Client: The target is the ubiquitin-like modifier HUB1: MIEVIVNDRLGKKLRVKCLSTDSVGDLKKVLAVQLGTAHGKVALHKGGVNLKDHISLDDYEVHDGTYLELYYL

My starting minibinder is: DEEEEEEILKKLRKKAIEIFKLLFEILEKSGFLNEDVVEIIQIFFNMVMRVLNDDESEETVEEKIEDVIELFSQLIEVIERYLERADQ

Modelled complex:
């Protein structure tokens, strides 16, 4: 189990517990509920690369303590 | 001892299922169950069951229990934040 740190453009940090085998899409759905928005209205980036929903976190090398950037669409 | 650990994990899987069923019933009777809440519960249920079913993990049973507790704590926080917004 890992903890991912998600930064938005407003400086807010969200810490989310998840499994490295989870999809990016599932992570976005959890984040969207916490943010009060729809999961289709957010995008996640790692190192400037947009993360696609159907790919697992470990395939993008997302590990415990990894920082992701959240963008509102 | 591996038999003891598997028996503990079997009990934990059964208990986790019972807790998720109870949570679903409570939210349904309170009128808080909708598509978003159902989907979030399903995501967390799958995470809990993957922790408890992962035979190839090097995690001890105690570490798996800690992970499950943390996942339930996060689920409760997520649902609370959702319900606070719905009250507005």
């Amino acid at each position: 189990m890992i903890e991912v740190i998600v930064n938005d453009r407003l400086g807010k940090k969200l810490r989310v517990k998840c499994l490295s085998t989870d999809s990016v899409g599932d992570l976005k759905k959890v984040l969207a509920v916490q943010l009060g928005t729809a999961h289709g209205k957010v995008a996640l980036h790692k190192g400037g690369v947009n993360l696609k929903d159907h790919i697992s976190l470990d395939d993008y090398e997302v590990h415990d303590g990894t920082y992701l950037e959240l963008y509102y669409l | 001892d591996e038999e003891e650990e598997e028996e503990i994990l079997k009990k934990l899987r059964k208990k986790a299922i019972e807790i998720f069923k109870l949570l679903f019933e409570i939210l349904e009777k309170s009128g808080f169950l909708n598509e978003d809440v159902v989907e979030i519960i399903q995501i967390f249920f799958n995470m809990v069951m993957r922790v408890l079913n992962d035979d190839e993990s090097e995690e001890t049973v105690e570490e798996k229990i800690e992970d499950v507790i943390e996942l339930f704590s996060q689920l409760i926080e997520v649902i609370e934040r959702y319900l606070e917004r719905a009250d507005q």

Consultant: All the structures and binding effects we discuss are computed predictions, not measurements.

Client: What is the expected affinity change for the Gln74Glu/Arg85Gly design?

Consultant: A predicted decrease. In the starting design, which is our reference, both residues sit on the binder's third helix. Gln74 lies against the target's Val16 and Lys17 and hydrogen-bonds to the Lys17 backbone. Arg85 bonds to the backbone of target Val33 and Gln34 and touches Gly36. Glutamate lacks glutamine's amide hydrogen donor and glycine has no side chain, so either could be responsible. The mutant has no reliable modelled placement.

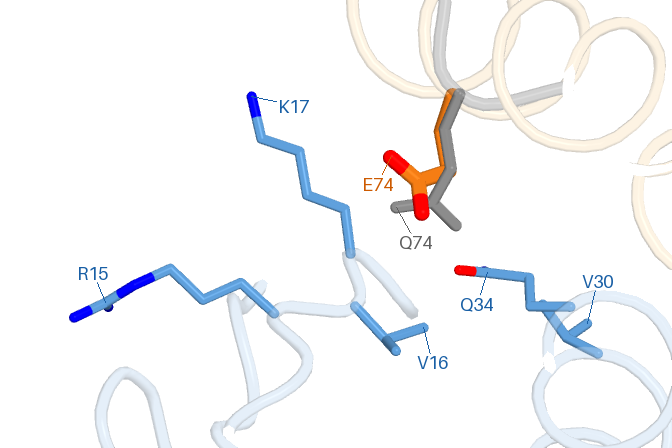
Gln74Glu near target Val16 and Lys17, with the old side chain gray, the new one orange and target residues blue. The close-ups each come from a single predicted structure, whose polar contacts are dashed; the text counts only contacts that most of the models share.

Client: Where does Gln74Asp land relative to the reference?

Consultant: Far below it in predicted binding, with no dependable bound structure. Aspartate is shorter than glutamine and charged, so I infer that it cannot reproduce the fit against the target's strand or the bond to its Lys17 backbone.

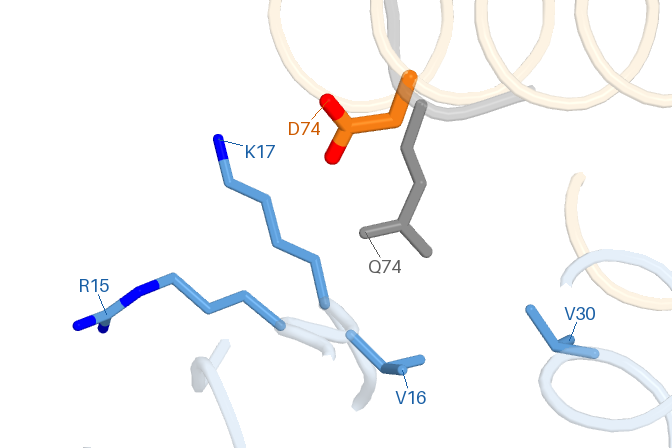
Gln74Asp beside target Arg15, Val16 and Lys17.

Client: Should I expect Glu39Arg to boost binding?

Consultant: No, expect a steep decline. Glu39, on the binder's second helix, forms a salt bridge with target Lys29. Arginine would put a positive charge beside that lysine. Repulsion is a plausible cause, although the mutant's position is too uncertain to show it.

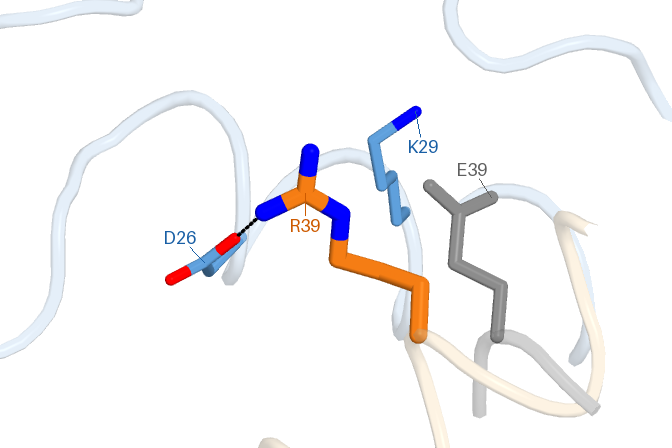
Glu39Arg with target Asp26 and Lys29.

Client: Is Arg50Val/Gln74Gly enhancing, neutral or detrimental for affinity?

Consultant: Strongly detrimental, by prediction. Arg50, on the second helix, rests against target Leu19 and pairs with Asp22. Valine cannot make that salt bridge, while glycine removes the Gln74 side chain and may loosen the third helix. No trustworthy complex emerges, and I cannot divide the blame.

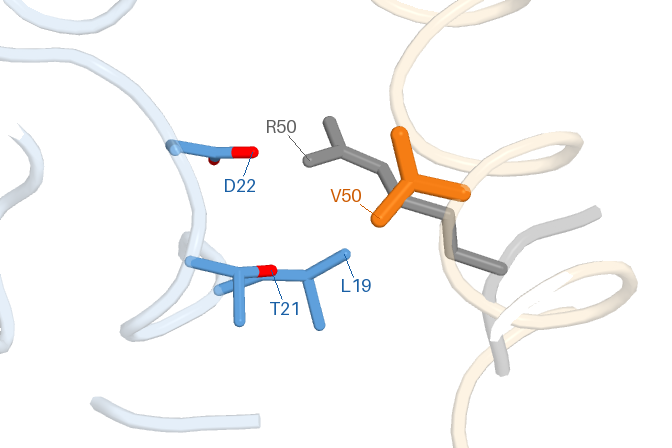
Arg50Val near target Leu19, Thr21 and Asp22.

Client: Can Asp67Glu/Glu70Pro/Gln74Ser out-bind the reference?

Consultant: No, it is predicted to fall short, and its placement is unresolved. The binder's Asp67 and Glu70 both touch target Met1, and Glu70 forms a salt bridge with Lys17. Glutamate at 67 is a modest extension, but proline tends to disrupt a helix, and serine probably cannot reach as far as Gln74 does. Their effects are not separable here.

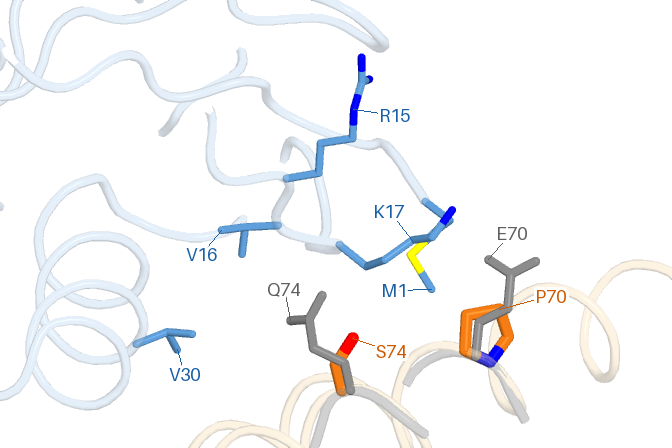
Gln74Ser and Glu70Pro with target Met1, Val16 and Lys17.

Client: How would you characterise the impact of Asp36Glu/Glu70Gln on the bound state?

Consultant: It is predicted to be stabilised, so this becomes the reference. Asp36, on the second helix, has no lasting contact, whereas the longer glutamate reaches target Val33. Gln70 keeps touching target Met1 but gives up the salt bridge to Lys17, and the binder's Tyr82 loses its steady contact with Val33. The extra reach may help, but neither mutation is tested alone.

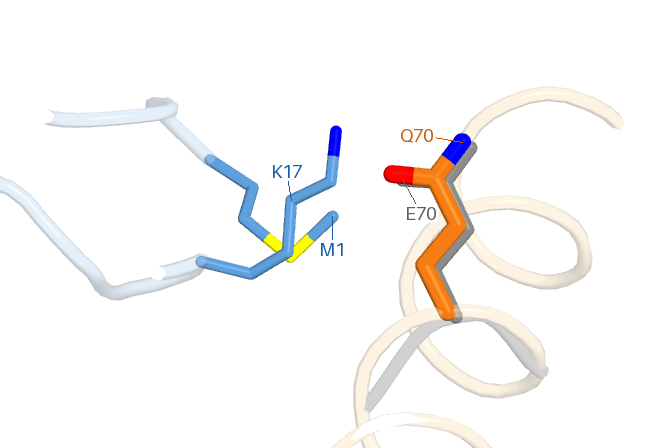
Glu70Gln beside target Met1 and Lys17.

Client: What affinity change is expected for Tyr82Phe?

Consultant: None to speak of in the prediction, so we keep tyrosine. Either ring at this third-helix position only grazes target Val33, suggesting that the hydroxyl contributes little.

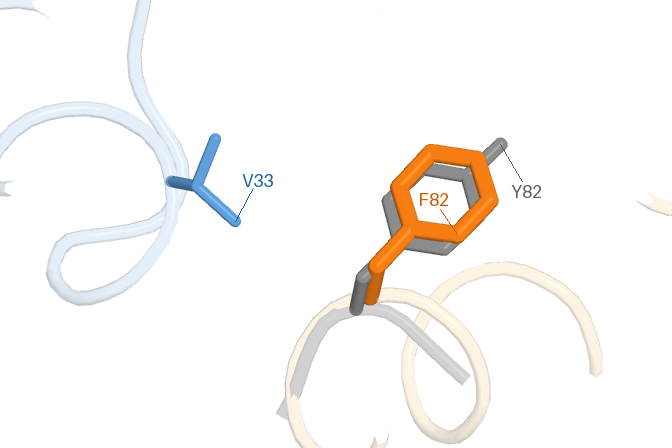
Tyr82Phe with target Val33.

Client: Where does Ile43Met/Arg50Lys/Leu71Ser land against the reference?

Consultant: Far below it computationally, with no credible docking arrangement. Ile43, on the second helix, lies against target Asp26 and Lys29, and Leu71, on the third, against Met1. Methionine trades a branched side chain for a flexible one, and serine removes hydrophobic bulk. Lysine preserves the charge facing target Asp22, so I suspect the other two more, without proof.

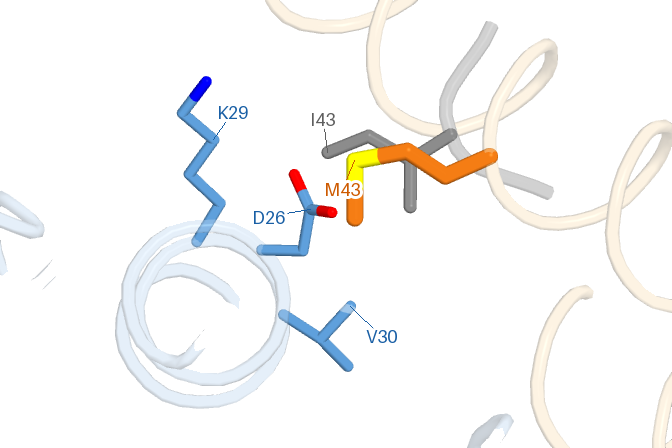
Ile43Met near target Asp26, Lys29 and Val30.

Client: Should Ile43Val boost binding?

Consultant: No, expect a decline. Valine, one carbon smaller, still touches target Asp26 but no longer Lys29. The binder's Arg50 gains a hydrogen bond to the backbone of target Thr21, apparently without making up the loss. Isoleucine seems to fill this space better.

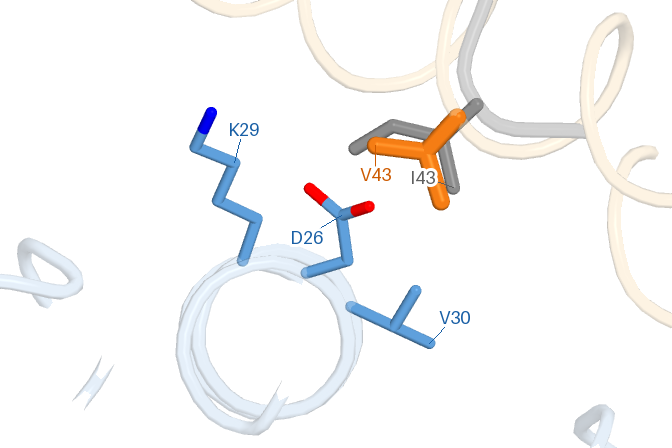
Ile43Val with target Asp26, Lys29 and Val30.

Client: How would you classify the effect of Val48Ile/Ile65Val/Asp87Leu on affinity?

Consultant: Enhancing, as modelled, and all three carry forward into the reference. Position 48 is on the second helix, and 65 and 87 are on the third. None holds a steady contact with the target before or after, so the contacts do not explain the gain.

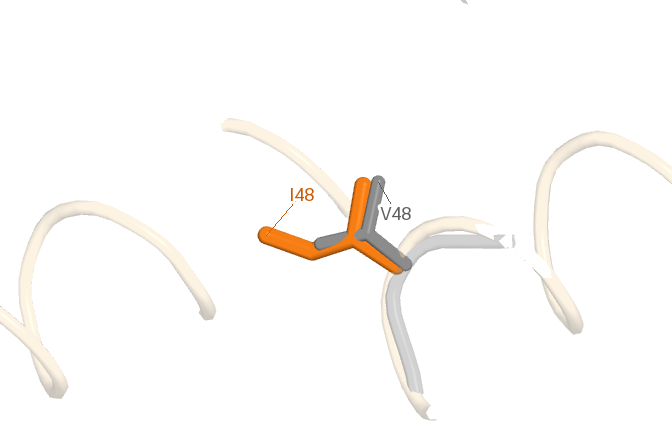
Val48Ile, with no target residue close enough to be drawn.

Client: Can Arg50Gly/Arg85Phe out-bind the reference?

Consultant: No, the prediction is about a tie, so both arginines stay. Gly50 loses the salt bridge to target Asp22 and only brushes Leu19, which the binder's Val51 also stops contacting. Phe85 gives up the backbone bond to target Val33 but lies against Leu35 and Gly36, and the binder's Gln70 picks up target Lys17. Gains may offset losses, but neither arginine appears indispensable.

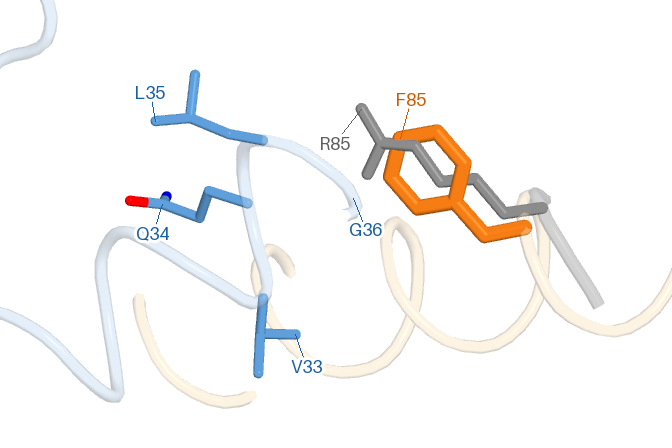
Arg85Phe near target Val33, Gln34, Leu35 and Gly36.

Client: What does Arg50Lys/Val78Ile do to the bound state?

Consultant: It stabilises the modelled complex, giving us a new reference. Lys50 keeps the contact with target Leu19 and the salt bridge to Asp22. Ile78, on the third helix, meets target Val33 and Gln34 as valine does, with an extra carbon. The binder's Ile43 now reaches target Val30, while its Glu36 slips away from Val33. A snugger hydrophobic fit is plausible, though I cannot credit either mutation separately.

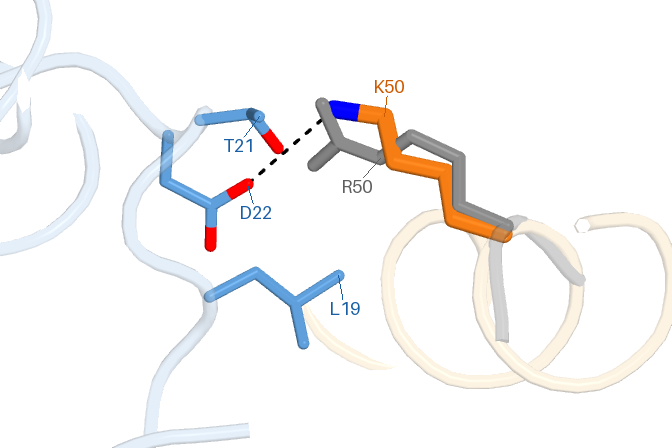
Arg50Lys with target Leu19, Thr21 and Asp22.

Client: What is the expected affinity change for Ile40Leu?

Consultant: A predicted increase, and leucine joins the reference. Both side chains sit on the second helix against target Val30 and Val33. With the partners unchanged, the reason is an inference: leucine's branching may suit those valines better, and it generally favors a helix more than isoleucine does.

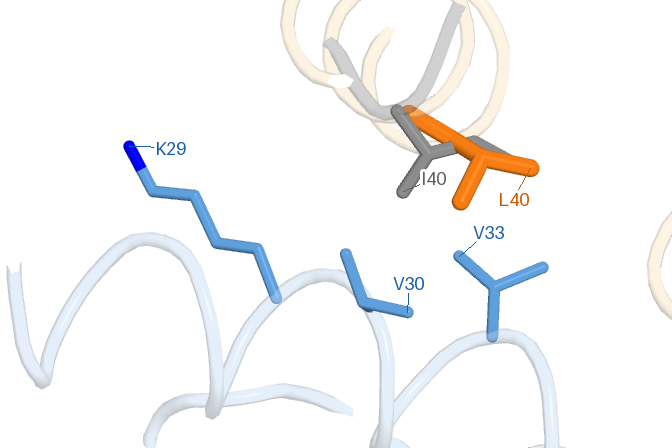
Ile40Leu near target Lys29, Val30 and Val33.

Client: Where does Glu25Lys/Glu39Leu/Tyr82Phe land relative to the reference?

Consultant: On par in predicted binding, so none is adopted. Position 25, on the first helix, makes no regular contact either way, and position 82 still just skims target Val33. Leu39 loses the salt bridge but stays against target Lys29, while the binder's Glu36 gains contact with target Ala38 and a hydrogen bond to His39. So the bridge looks replaceable, and arginine's earlier trouble may lie in its positive charge.

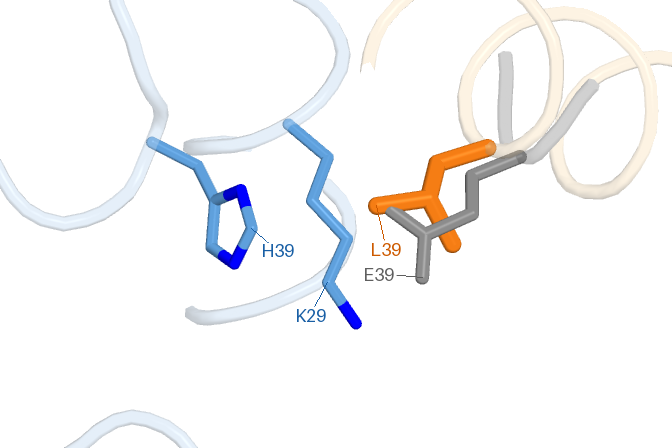
Glu39Leu with target Lys29 and His39.

Client: Should I expect a boost from Glu36Ile/Leu40Asp?

Consultant: No, expect a sharp decline, with no convincing bound arrangement. Glu36 is only at the fringe of target Val33, whereas Leu40 sits against both Val30 and Val33. Putting aspartate's charge on that hydrophobic patch is the likelier cause, though isoleucine at 36 could contribute.

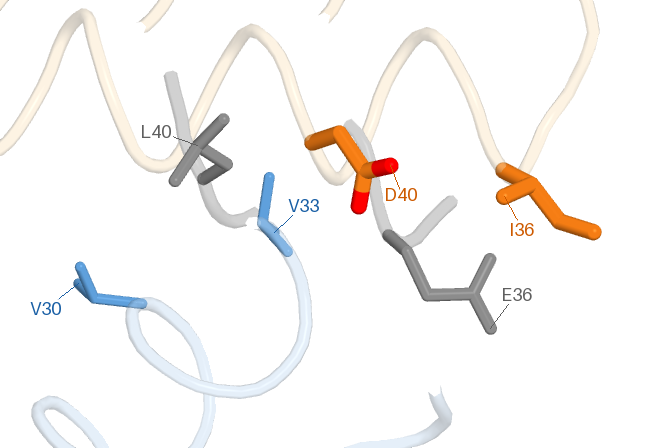
Leu40Asp and Glu36Ile near target Val30 and Val33.

Client: Is Glu39Leu/Glu80Lys/Glu84Lys enhancing, neutral or detrimental?

Consultant: Neutral by prediction, leaving the reference unchanged. Positions 80 and 84, on the third helix, have no persistent target contact with either charge. Leu39 again touches target Lys29 without a salt bridge, and the binder's Glu36 again meets target Ala38 and His39, while its Ile43 loses target Val30. These shifts may roughly cancel.

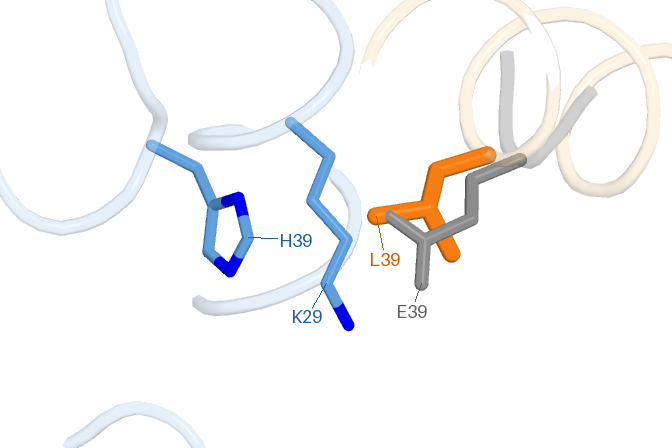
Glu39Leu beside target Lys29 and His39.

Client: Can Leu40Glu/Met47Phe/Lys50Pro out-bind the reference?

Consultant: No, it is predicted to fall far short, and its binding position is uncertain. All three lie on the second helix. Glutamate brings charge to target Val30 and Val33. Phenylalanine puts a rigid ring where flexible Met47 fits against target Cys18, Leu19 and Asp22. Proline removes the salt bridge to Asp22 and may distort the helix. Any of these could matter.

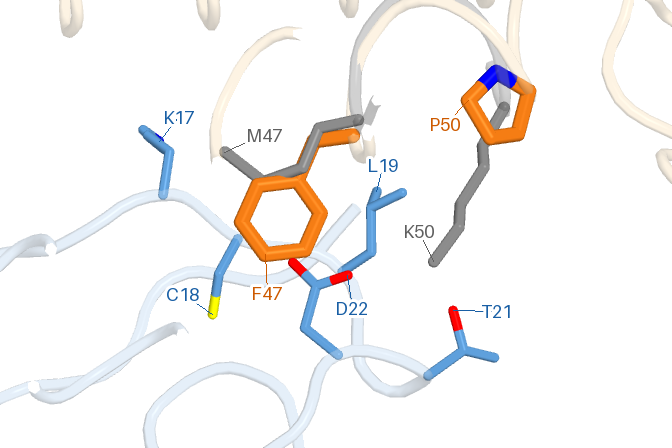
Met47Phe and Lys50Pro laid onto the earlier design's pose, near target Cys18, Leu19 and Asp22.

Client: Which design is best overall?

Consultant: The one carrying Asp36Glu/Ile40Leu/Val48Ile/Arg50Lys/Ile65Val/Glu70Gln/Val78Ile/Asp87Leu. It is predicted to bind far better than the start, with a confidently modelled interface.

Its sequence is: DEEEEEEILKKLRKKAIEIFKLLFEILEKSGFLNEEVVELIQIFFNMIMKVLNDDESEETVEEKVEDVIQLFSQLIEIIERYLERALQ

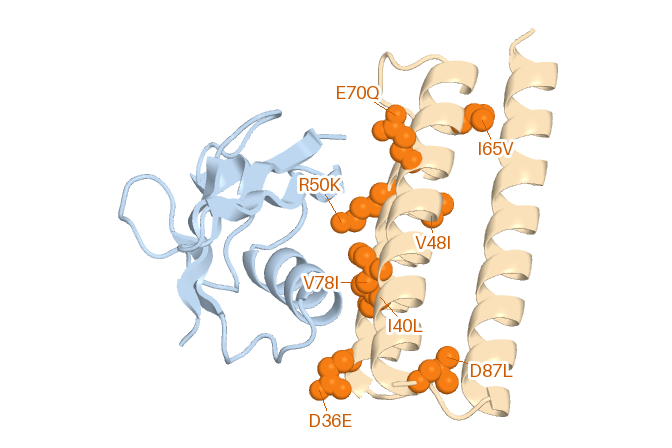
The whole final complex, with the target pale blue, the binder pale orange and side chains that differ from the start as orange spheres.

Client: What does this target want from a binder?

Consultant: The predictions favor a hydrophobic face built from the second and third helices. The binder's Leu40, Ile43, Phe44 and Ile78 cover the target's helix around Val30 and Val33, with leucine preferred to isoleucine at 40 and isoleucine to valine at 43. Met47 meets target Cys18 and Leu19, and Leu71 meets Met1 and Lys17.

Among the binder's polar residues, they favor keeping Gln74 for its bond to the target's Lys17 backbone, since every design replacing it fares worse. Gln70 also hydrogen-bonds to that lysine in the final model. Glu39 and Lys50 complement target Lys29 and Asp22, and Arg85 bonds to the Val33 backbone, but these three allow some substitution in combination with other mutations.

The predictions argue against arginine at binder position 39, aspartate at 74 and a smaller side chain at 43. On evidence from combined mutations only, they also discourage acidic residues at 40 and prolines within the binding helices.